# Mutating a nanobody against a Lotharella pre-rRNA processing protein

A leucine in a loop of the target, a pre-rRNA processing protein from Lotharella, sat where all three CDRs of the starting nanobody met.

Target sequence: MVALFDNSVKLHILLDSSFLYYIVKNKINFFEIFNQFFNKNYILYVTECIIKEISNLKSHNKILIRFINNSTIKKLKCFHIQSYADRCITNKIKSTNLFTLATQDKLLIKTVIKFTRVISFKKKKIVVI

Starting nanobody: EVQLVESGGGLVQPGGSLRLSCTTSTSLSTFAEMGWYRQAPGKQRELVASITVLDIIDYADSMKGRFTISRDNARNTVFLEMNNLTTEDTAVYYCNAVRGYRFRGRKSYWGQGTQVTVSS

The predicted pose of the binder on its target:
């Protein structure tokens, strides 16, 4: 039996720094919006590369780190040599076929759209591409 | 064509244990995620446990500590070890396999199910 789309199976959503920054900067009630839009049927992830990238930001880094340290966001280990966060994200999407990506980065969207769906905010509303 | 075959169900007394197996016709590496779901009469199908290609495991809250999911890539098999069973665990247990996303979605495959009955 083959199901093309099955709401009983949770989405695995990988978050990048641009998406997280947008949420904090615009004071978006992220969990309420995501719970309503996805019917609570999702799991959130960040990579170690994204955590490191956020830690090096000049502003909002404390709020972003607290957001990431929410117990509902899973942290993925990165076992790669000399890679940037965008490259790490792209590789995980391509190699696993597991993750939907949440990002505001237009260049990253163009890179991954052939492999997965993308979640973004437009005017503070969720758009799925 | 993808086939999922469950085995290991049956009748067990409360407090007992069972091990379910799900064997696939293709390599487990072709799936992004595999899992076990269950459906009791008159209820909706619910997640029991899932495991991703990266060994990320998710358990439904009521199953934590009692159930363990694992996989054996060499045998193309995913297991569910169920301990301390109660009558509330009585259901048909379904194996699920998910291929990753294409541009417009993901594909999901289901087995025919195996009955687990917990009764004295």
């Amino acid at each position: 039996m083959v199901a093309l789309f099955d709401n009983s199976v949770k989405l695995h959503i990988l978050l990048d720094s641009s998406f997280l920054y947008y949420i904090v900067k615009n004071k978006i009630n992220f969990f309420e919006i995501f719970n309503q839009f996805f019917n609570k049927n999702y799991i959130l992830y960040v990579t170690e590369c994204i955590i490191k990238e956020i830690s090096n930001l000049k502003s909002h880094n404390k709020i972003l780190i607290r957001f990431i340290n929410n117990s509902t966001i899973k942290k993925l280990k990165c076992f790669h040599i000399q890679s940037y966060a965008d490259r790490c994200i792209t590789n995980k999407i391509k190699s696993t076929n597991l993750f939907t990506l949440a990002t505001q980065d237009k260049l990253l969207i163009k890179t991954v759209i052939k492999f997965t769906r993308v979640i973004s905010f437009k005017k503070k509303k969720i758009v799925v591409i | 064509e993808v086939q999922l075959v469950e085995s290991g169900g049956g009748l067990v007394q409360p407090g007992g244990s069972l091990r379910l197996s799900c064997t696939t016709s293709t390599s487990l590496s072709t799936f992004a995620e595999m899992g076990w779901y269950r459906q009791a009469p008159g209820k909706q199908r619910e997640l029991v446990a899932s495991i991703t290609v990266l060994d990320i495991i998710d358990y439904a809250d009521s199953m934590k500590g009692r159930f363990t999911i694992s996989r054996d890539n060499a045998r193309n098999t995913v297991f569910l070890e169920m301990n301390n069973l109660t009558t509330e665990d009585t259901a048909v247990y379904y194996c699920n396999a998910v291929r990753g996303y294409r541009f417009r979605g993901r594909k999901s495959y289901w087995g025919q199910g195996t009955q687990v009955t917990v009764s004295s």

That leucine was Leu98. Numbering runs sequentially along each chain, without an antibody scheme. The structures and binding effects described here, however plausible, were all computed and never measured. Each variant was built on the best design so far, the baseline, and compared with it.

## Glycine 100 to tyrosine

The predicted affinity of the glycine 100 to tyrosine variant came out behind the starting baseline. This CDR3 glycine had only grazed target Asn97, and the variant could not be placed reliably. The ring may have been too bulky.

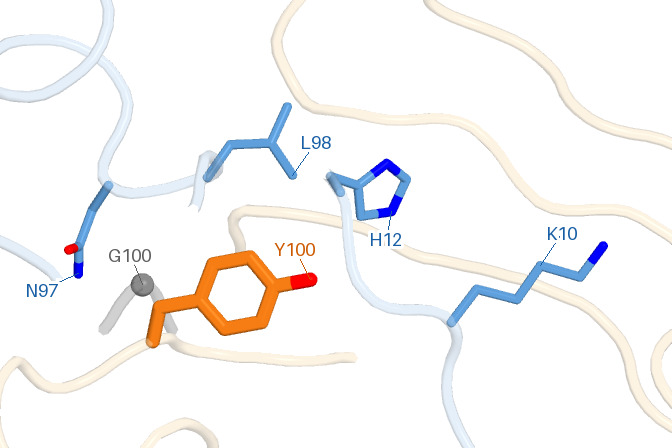
Glycine 100 to tyrosine, with the old residue gray, the new one orange, and target Lys10, His12, Asn97 and Leu98 blue. Only one of the repeated predictions is pictured each time, with dashes for its possible hydrogen bonds; the discussion ignores those that don't recur across predictions.

## Serine 108 to arginine

With serine 108 changed to arginine, the modelled complex was likely looser than the baseline's. The CDR3 serine had formed a main-chain hydrogen bond with target Ala3. No dependable pose emerged for arginine, leaving the cause unclear.

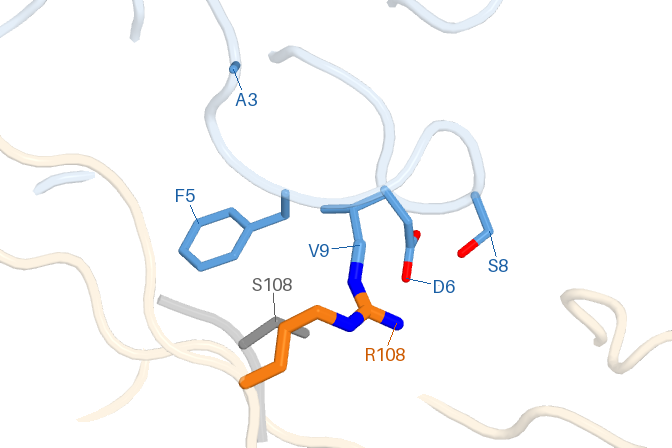
Serine 108 to arginine, near target Ala3, Asp6, Ser8 and Val9.

## Threonine 52 to proline and lysine 107 to glycine

For threonine 52 to proline with lysine 107 to glycine, the prediction was severely impaired binding. The CDR2 threonine had rested on target Leu98, and the CDR3 lysine on target Leu4. The variant's position was uncertain, and either mutation could have disturbed its loop.

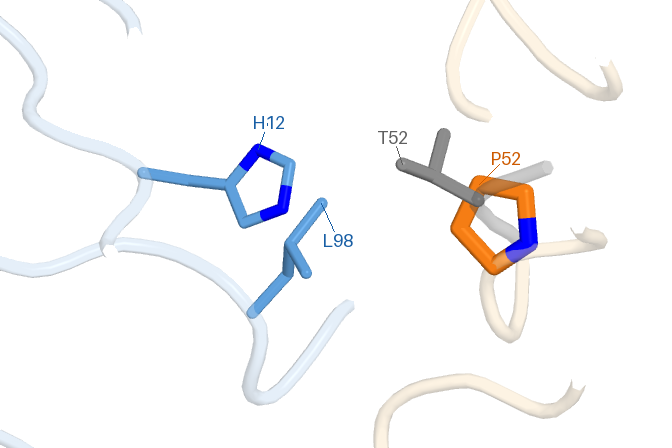
Threonine 52 to proline, beside target His12 and Leu98.

## Phenylalanine 103 to arginine

The phenylalanine 103 to arginine variant came out ahead in predicted affinity and became the baseline. The CDR3 phenylalanine had merely brushed target Lys114. Arginine lay along that segment and hydrogen-bonded to the target backbone at Ile113, Thr116 and Ile129. Backbone carbonyls suit a guanidinium group, which apparently outweighed the like charge of nearby target Arg117 and some lost contacts at binder Tyr101 and Arg106.

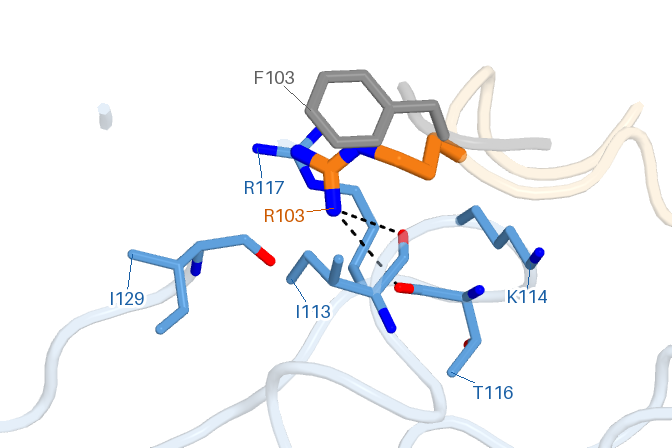
Phenylalanine 103 to arginine, among target Ile113, Lys114, Thr116, Arg117 and Ile129.

## Glycine 100 and arginine 104 to asparagine

With glycine 100 and arginine 104 both changed to asparagine, the modelled complex was likely tighter, and both were kept. Neither CDR3 position had engaged the target firmly. Now Asn100 bonded to the backbone of target Asn97, while Asn104 bonded to target Thr100, Thr116 and the Arg117 backbone. Short amides can both donate and accept hydrogen bonds, which plausibly suited these polar groups, though the two contributions could not be separated.

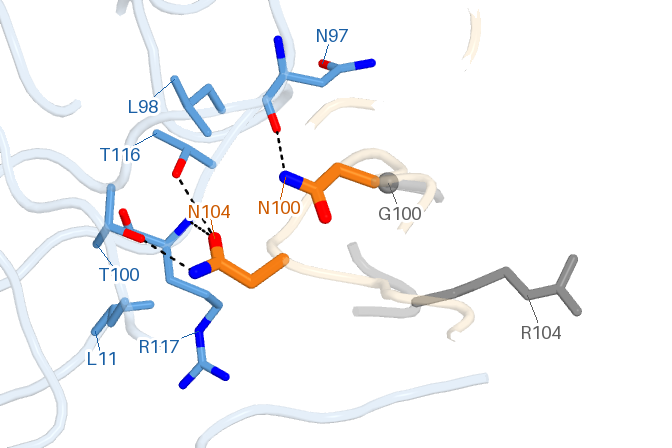
Glycine 100 and arginine 104 to asparagine, with the old binder laid onto the new pose, near target Asn97, Thr100, Thr116 and Arg117.

## Glutamate 33 to serine

The prediction for glutamate 33 to serine was impaired binding. The CDR1 glutamate had hydrogen-bonded to target His12, which serine scarcely reached, presumably being too short. Binder Ile56 also lost contact with target Lys74.

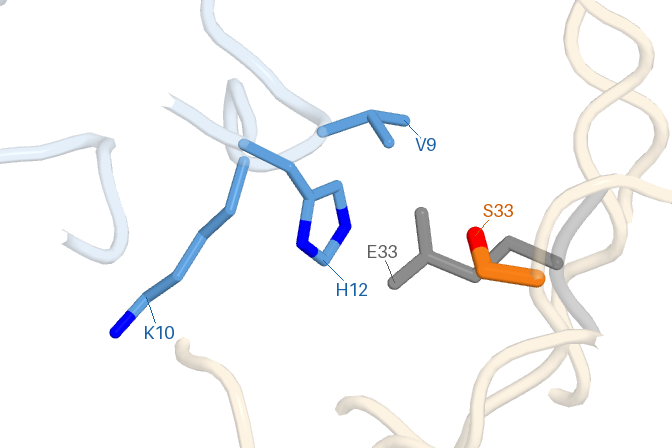
Glutamate 33 to serine, facing target Val9, Lys10 and His12.

## Glutamate 33 to phenylalanine and arginine 103 to leucine

Predicted affinity fell far behind the baseline for glutamate 33 to phenylalanine with arginine 103 to leucine. Neither hydrophobic side chain could reproduce the old hydrogen bonds, to target His12 and the target backbone respectively, and no trustworthy pose was found.

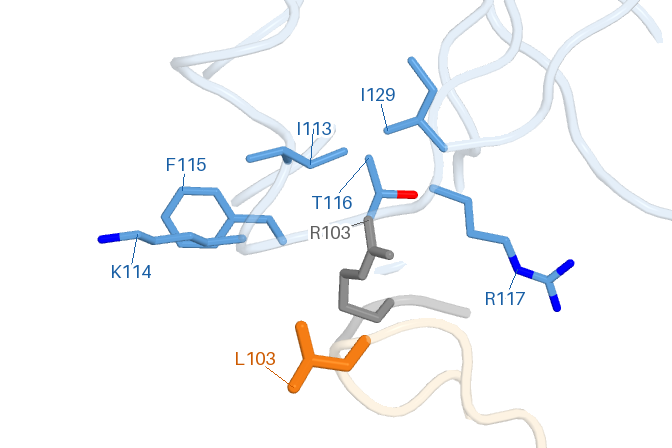
Arginine 103 to leucine, with target Ile113 through Arg117 and Ile129.

## Glutamate 33 to proline and lysine 107 to arginine

The modelled complex bearing glutamate 33 to proline and lysine 107 to arginine was likely much looser. Proline removed the partner of target His12, whereas binder Lys107 by then had no persistent contact. That made proline the likelier cause, but the pose was too uncertain to tell.

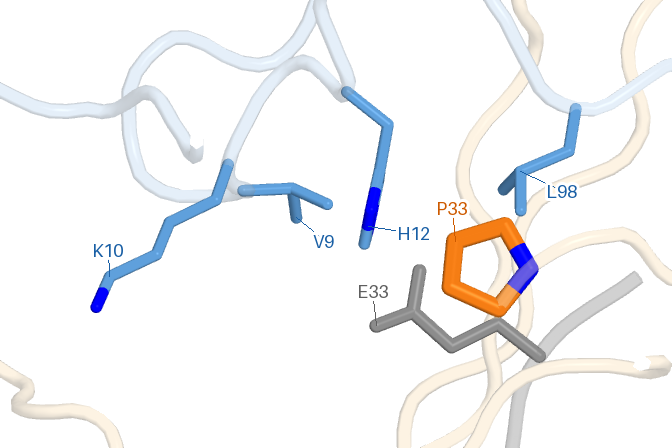
Glutamate 33 to proline, near target Lys10, His12 and Leu98.

## Arginine 103 to leucine

For arginine 103 to leucine alone, the computed result was greatly impaired binding. Arginine had gripped the target backbone, but leucine held no stable contact, and neighbouring binder Asn104 lost its hydrogen bonds too. The arginine seemed to anchor this stretch of CDR3.

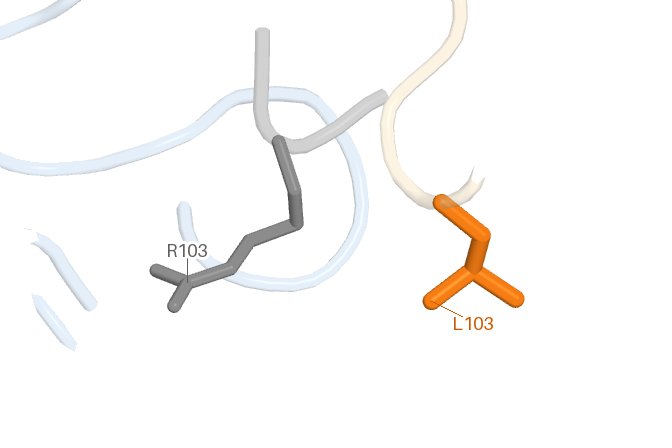
Arginine 103 to leucine, with the old binder laid onto the new pose and no target residue near enough to draw.

## Glutamate 33 to glycine and arginine 103 to lysine

The variant with glutamate 33 to glycine and arginine 103 to lysine trailed far behind in predicted affinity. It had no well-defined placement. Glycine gave up the side chain that reached target His12, and lysine kept the charge but lacked arginine's spread of hydrogen-bond donors. Either could have mattered.

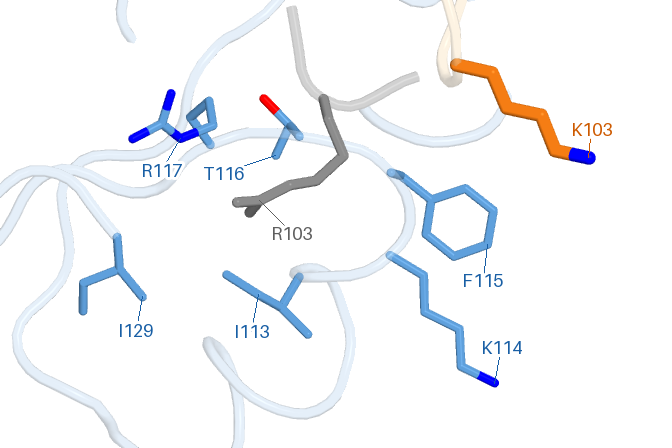
Arginine 103 to lysine, with the variant laid onto the earlier pose, beside target Ile113 through Arg117 and Ile129.

## Leucine 54 to lysine

With leucine 54 changed to lysine, the complex was predicted to be far looser. The CDR2 leucine had covered target Thr96, Leu98 and Phe99, while lysine kept only Thr96. A charged tip was probably a poor match for this largely hydrophobic patch.

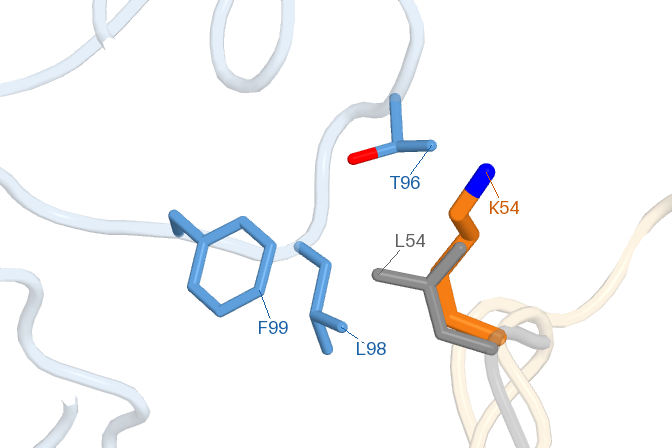
Leucine 54 to lysine, against target Thr96, Leu98 and Phe99.

## Alanine 32 to valine and serine 108 to glutamine

The prediction for alanine 32 to valine with serine 108 to glutamine was improved binding, and both joined the baseline. The old residues had by then made only glancing contacts. Valine in CDR1 settled against target Asn97 and Leu98, while glutamine in CDR3 hydrogen-bonded to target Asp6 and Ser8 and lay on Val9. Each may have filled a gap, but neither was tested alone.

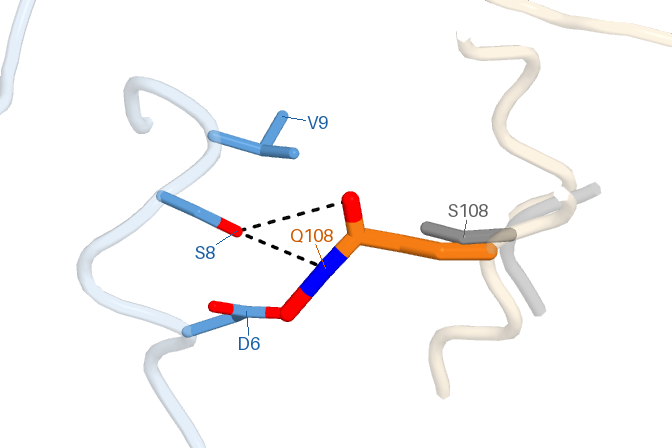
Serine 108 to glutamine, beside target Asp6, Ser8 and Val9.

## Arginine 103 to tryptophan

The arginine 103 to tryptophan variant came out behind in computed affinity. The indole still leaned on target Ile113 and Lys114 but made none of arginine's backbone hydrogen bonds. As with phenylalanine and leucine, hydrophobic bulk seemed no substitute for them.

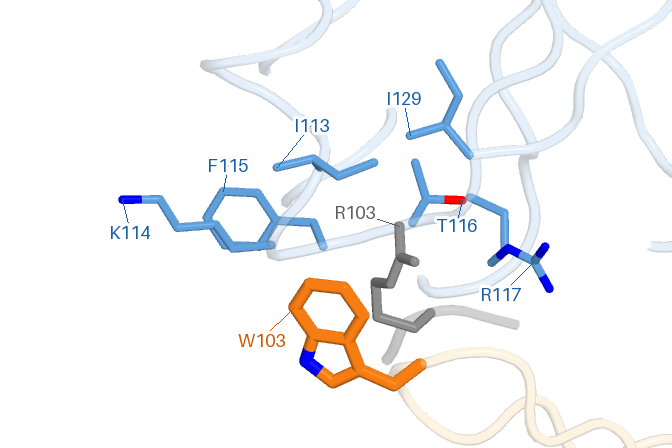
Arginine 103 to tryptophan, with target Ile113 through Arg117 and Ile129.

## Leucine 54 to phenylalanine

The modelled complex with leucine 54 changed to phenylalanine was likely looser. The ring retained leucine's contacts with target Thr96 and Phe99 and added Leu98, so the contacts did not explain the result.

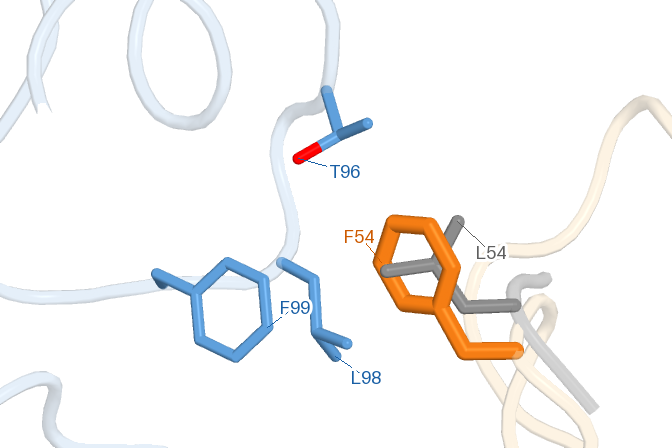
Leucine 54 to phenylalanine, against target Thr96, Leu98 and Phe99.

## Arginine 106 to phenylalanine

For arginine 106 to phenylalanine, the computed result was improved binding, and the mutation was kept. The CDR3 arginine had touched target Val9 and bonded to its backbone. Phenylalanine covered target Val9 and Leu11, an aliphatic pair that probably preferred a nonpolar partner, and its main chain bonded to target Ala3. Elsewhere, binder Glu33 and Ser50 engaged target Lys10, while binder Tyr37 and Val98 lost contacts.

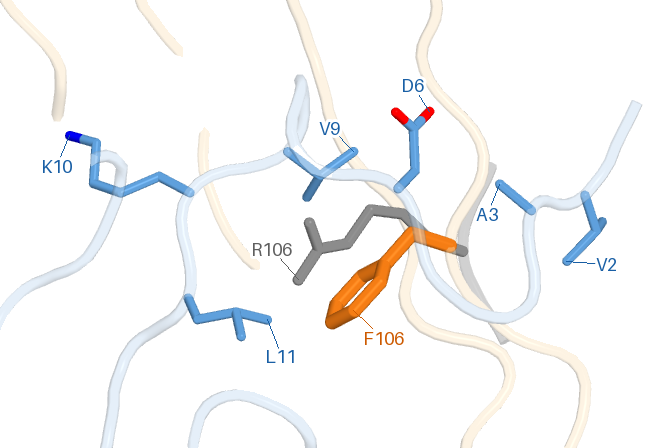
Arginine 106 to phenylalanine, near target Ala3, Val9, Lys10 and Leu11.

## Aspartate 58 to glutamate and arginine 102 to tyrosine

Predicted affinity came out behind for aspartate 58 to glutamate with arginine 102 to tyrosine. The longer CDR2 acid switched its salt bridge from target Lys10 to Lys74. In CDR3, tyrosine stayed against target Phe115 and bonded to its backbone, but gave up arginine's hydrogen bond to target Asn97. Either exchange could have been costly.

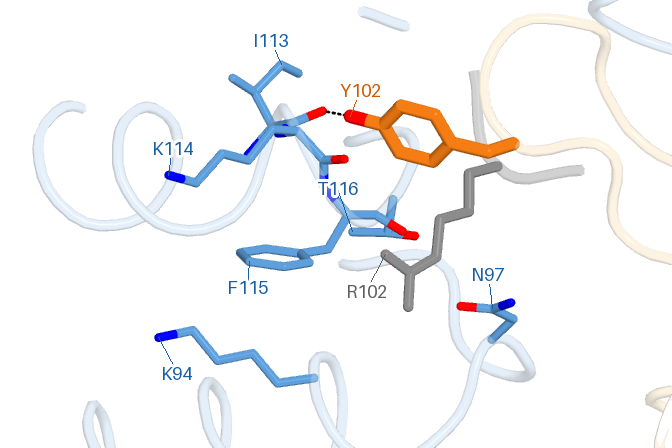
Arginine 102 to tyrosine, near target Asn97, Lys114 and Phe115.

## Arginine 102 to leucine and glycine 105 to tryptophan

With arginine 102 changed to leucine and glycine 105 to tryptophan, the modelled complex was likely tighter, and both were carried forward. Their own contacts did not explain this. Leucine only skimmed target Asn97 and Phe115, which arginine had held, and tryptophan found no lasting partner where glycine had grazed the target's N-terminus. The effect may have been indirect, since binder Arg103 regained bonds to the backbone of target Ile113 and Phe115 while releasing Ile129.

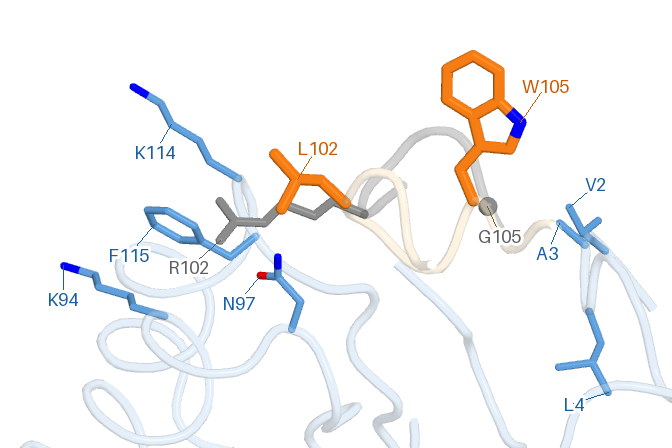
Arginine 102 to leucine and glycine 105 to tryptophan, with target Val2 through Leu4, Asn97, Lys114 and Phe115.

## Isoleucine 56 to threonine and phenylalanine 106 to leucine

The variant with isoleucine 56 to threonine and phenylalanine 106 to leucine fell far behind in predicted affinity. Threonine in CDR2 kept isoleucine's contact with target Tyr45 and added a hydrogen bond, while leucine held target Val9 but lost Leu11. Reduced hydrophobic burial at either position may have outweighed the new polar contacts.

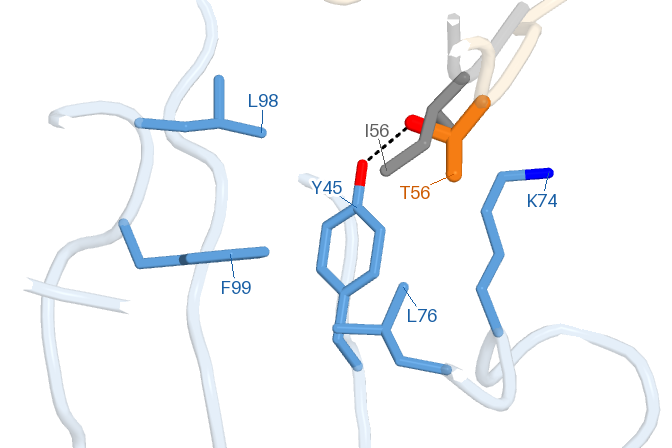
Isoleucine 56 to threonine, near target Tyr45, Lys74 and Leu76.

## The resulting design and the target's preferences

The best design, predicted to bind far better than the start and in a confidently modelled pose, carried Val32, Asn100, Leu102, Arg103, Asn104, Trp105, Phe106 and Gln108.

Final nanobody: EVQLVESGGGLVQPGGSLRLSCTTSTSLSTFVEMGWYRQAPGKQRELVASITVLDIIDYADSMKGRFTISRDNARNTVFLEMNNLTTEDTAVYYCNAVRNYLRNWFKQYWGQGTQVTVSS

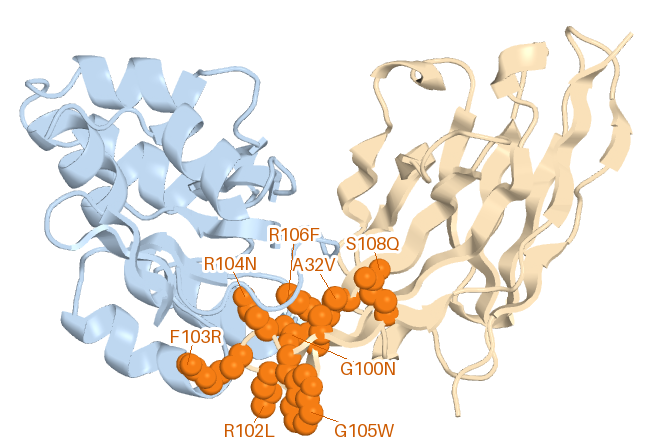
The whole final complex, with the target pale blue, the binder pale orange, and side chains that differ from the start as orange spheres.

In CDR3, the predictions favored arginine at 103, bonding to the target backbone between Ile113 and Thr116, and phenylalanine at 106, over target Val9 and Leu11. They also favored hydrogen-bonding amides at binder positions 100, 104 and 108, valine at 32, and leucine at 102 with tryptophan at 105, although all of these arrived in pairs.

Among the original binder residues, they favored keeping Leu54 on target Leu98 and Phe99, and Glu33 beside target His12 and Lys10. Binder Thr52, Ile56 and Asp58 also seemed worth keeping, on the weaker evidence of double mutations. The changes to avoid, by these predictions, were hydrophobic residues at 103, lysine or phenylalanine at 54, loss of the acid at 33, tyrosine at 100 and arginine at 108.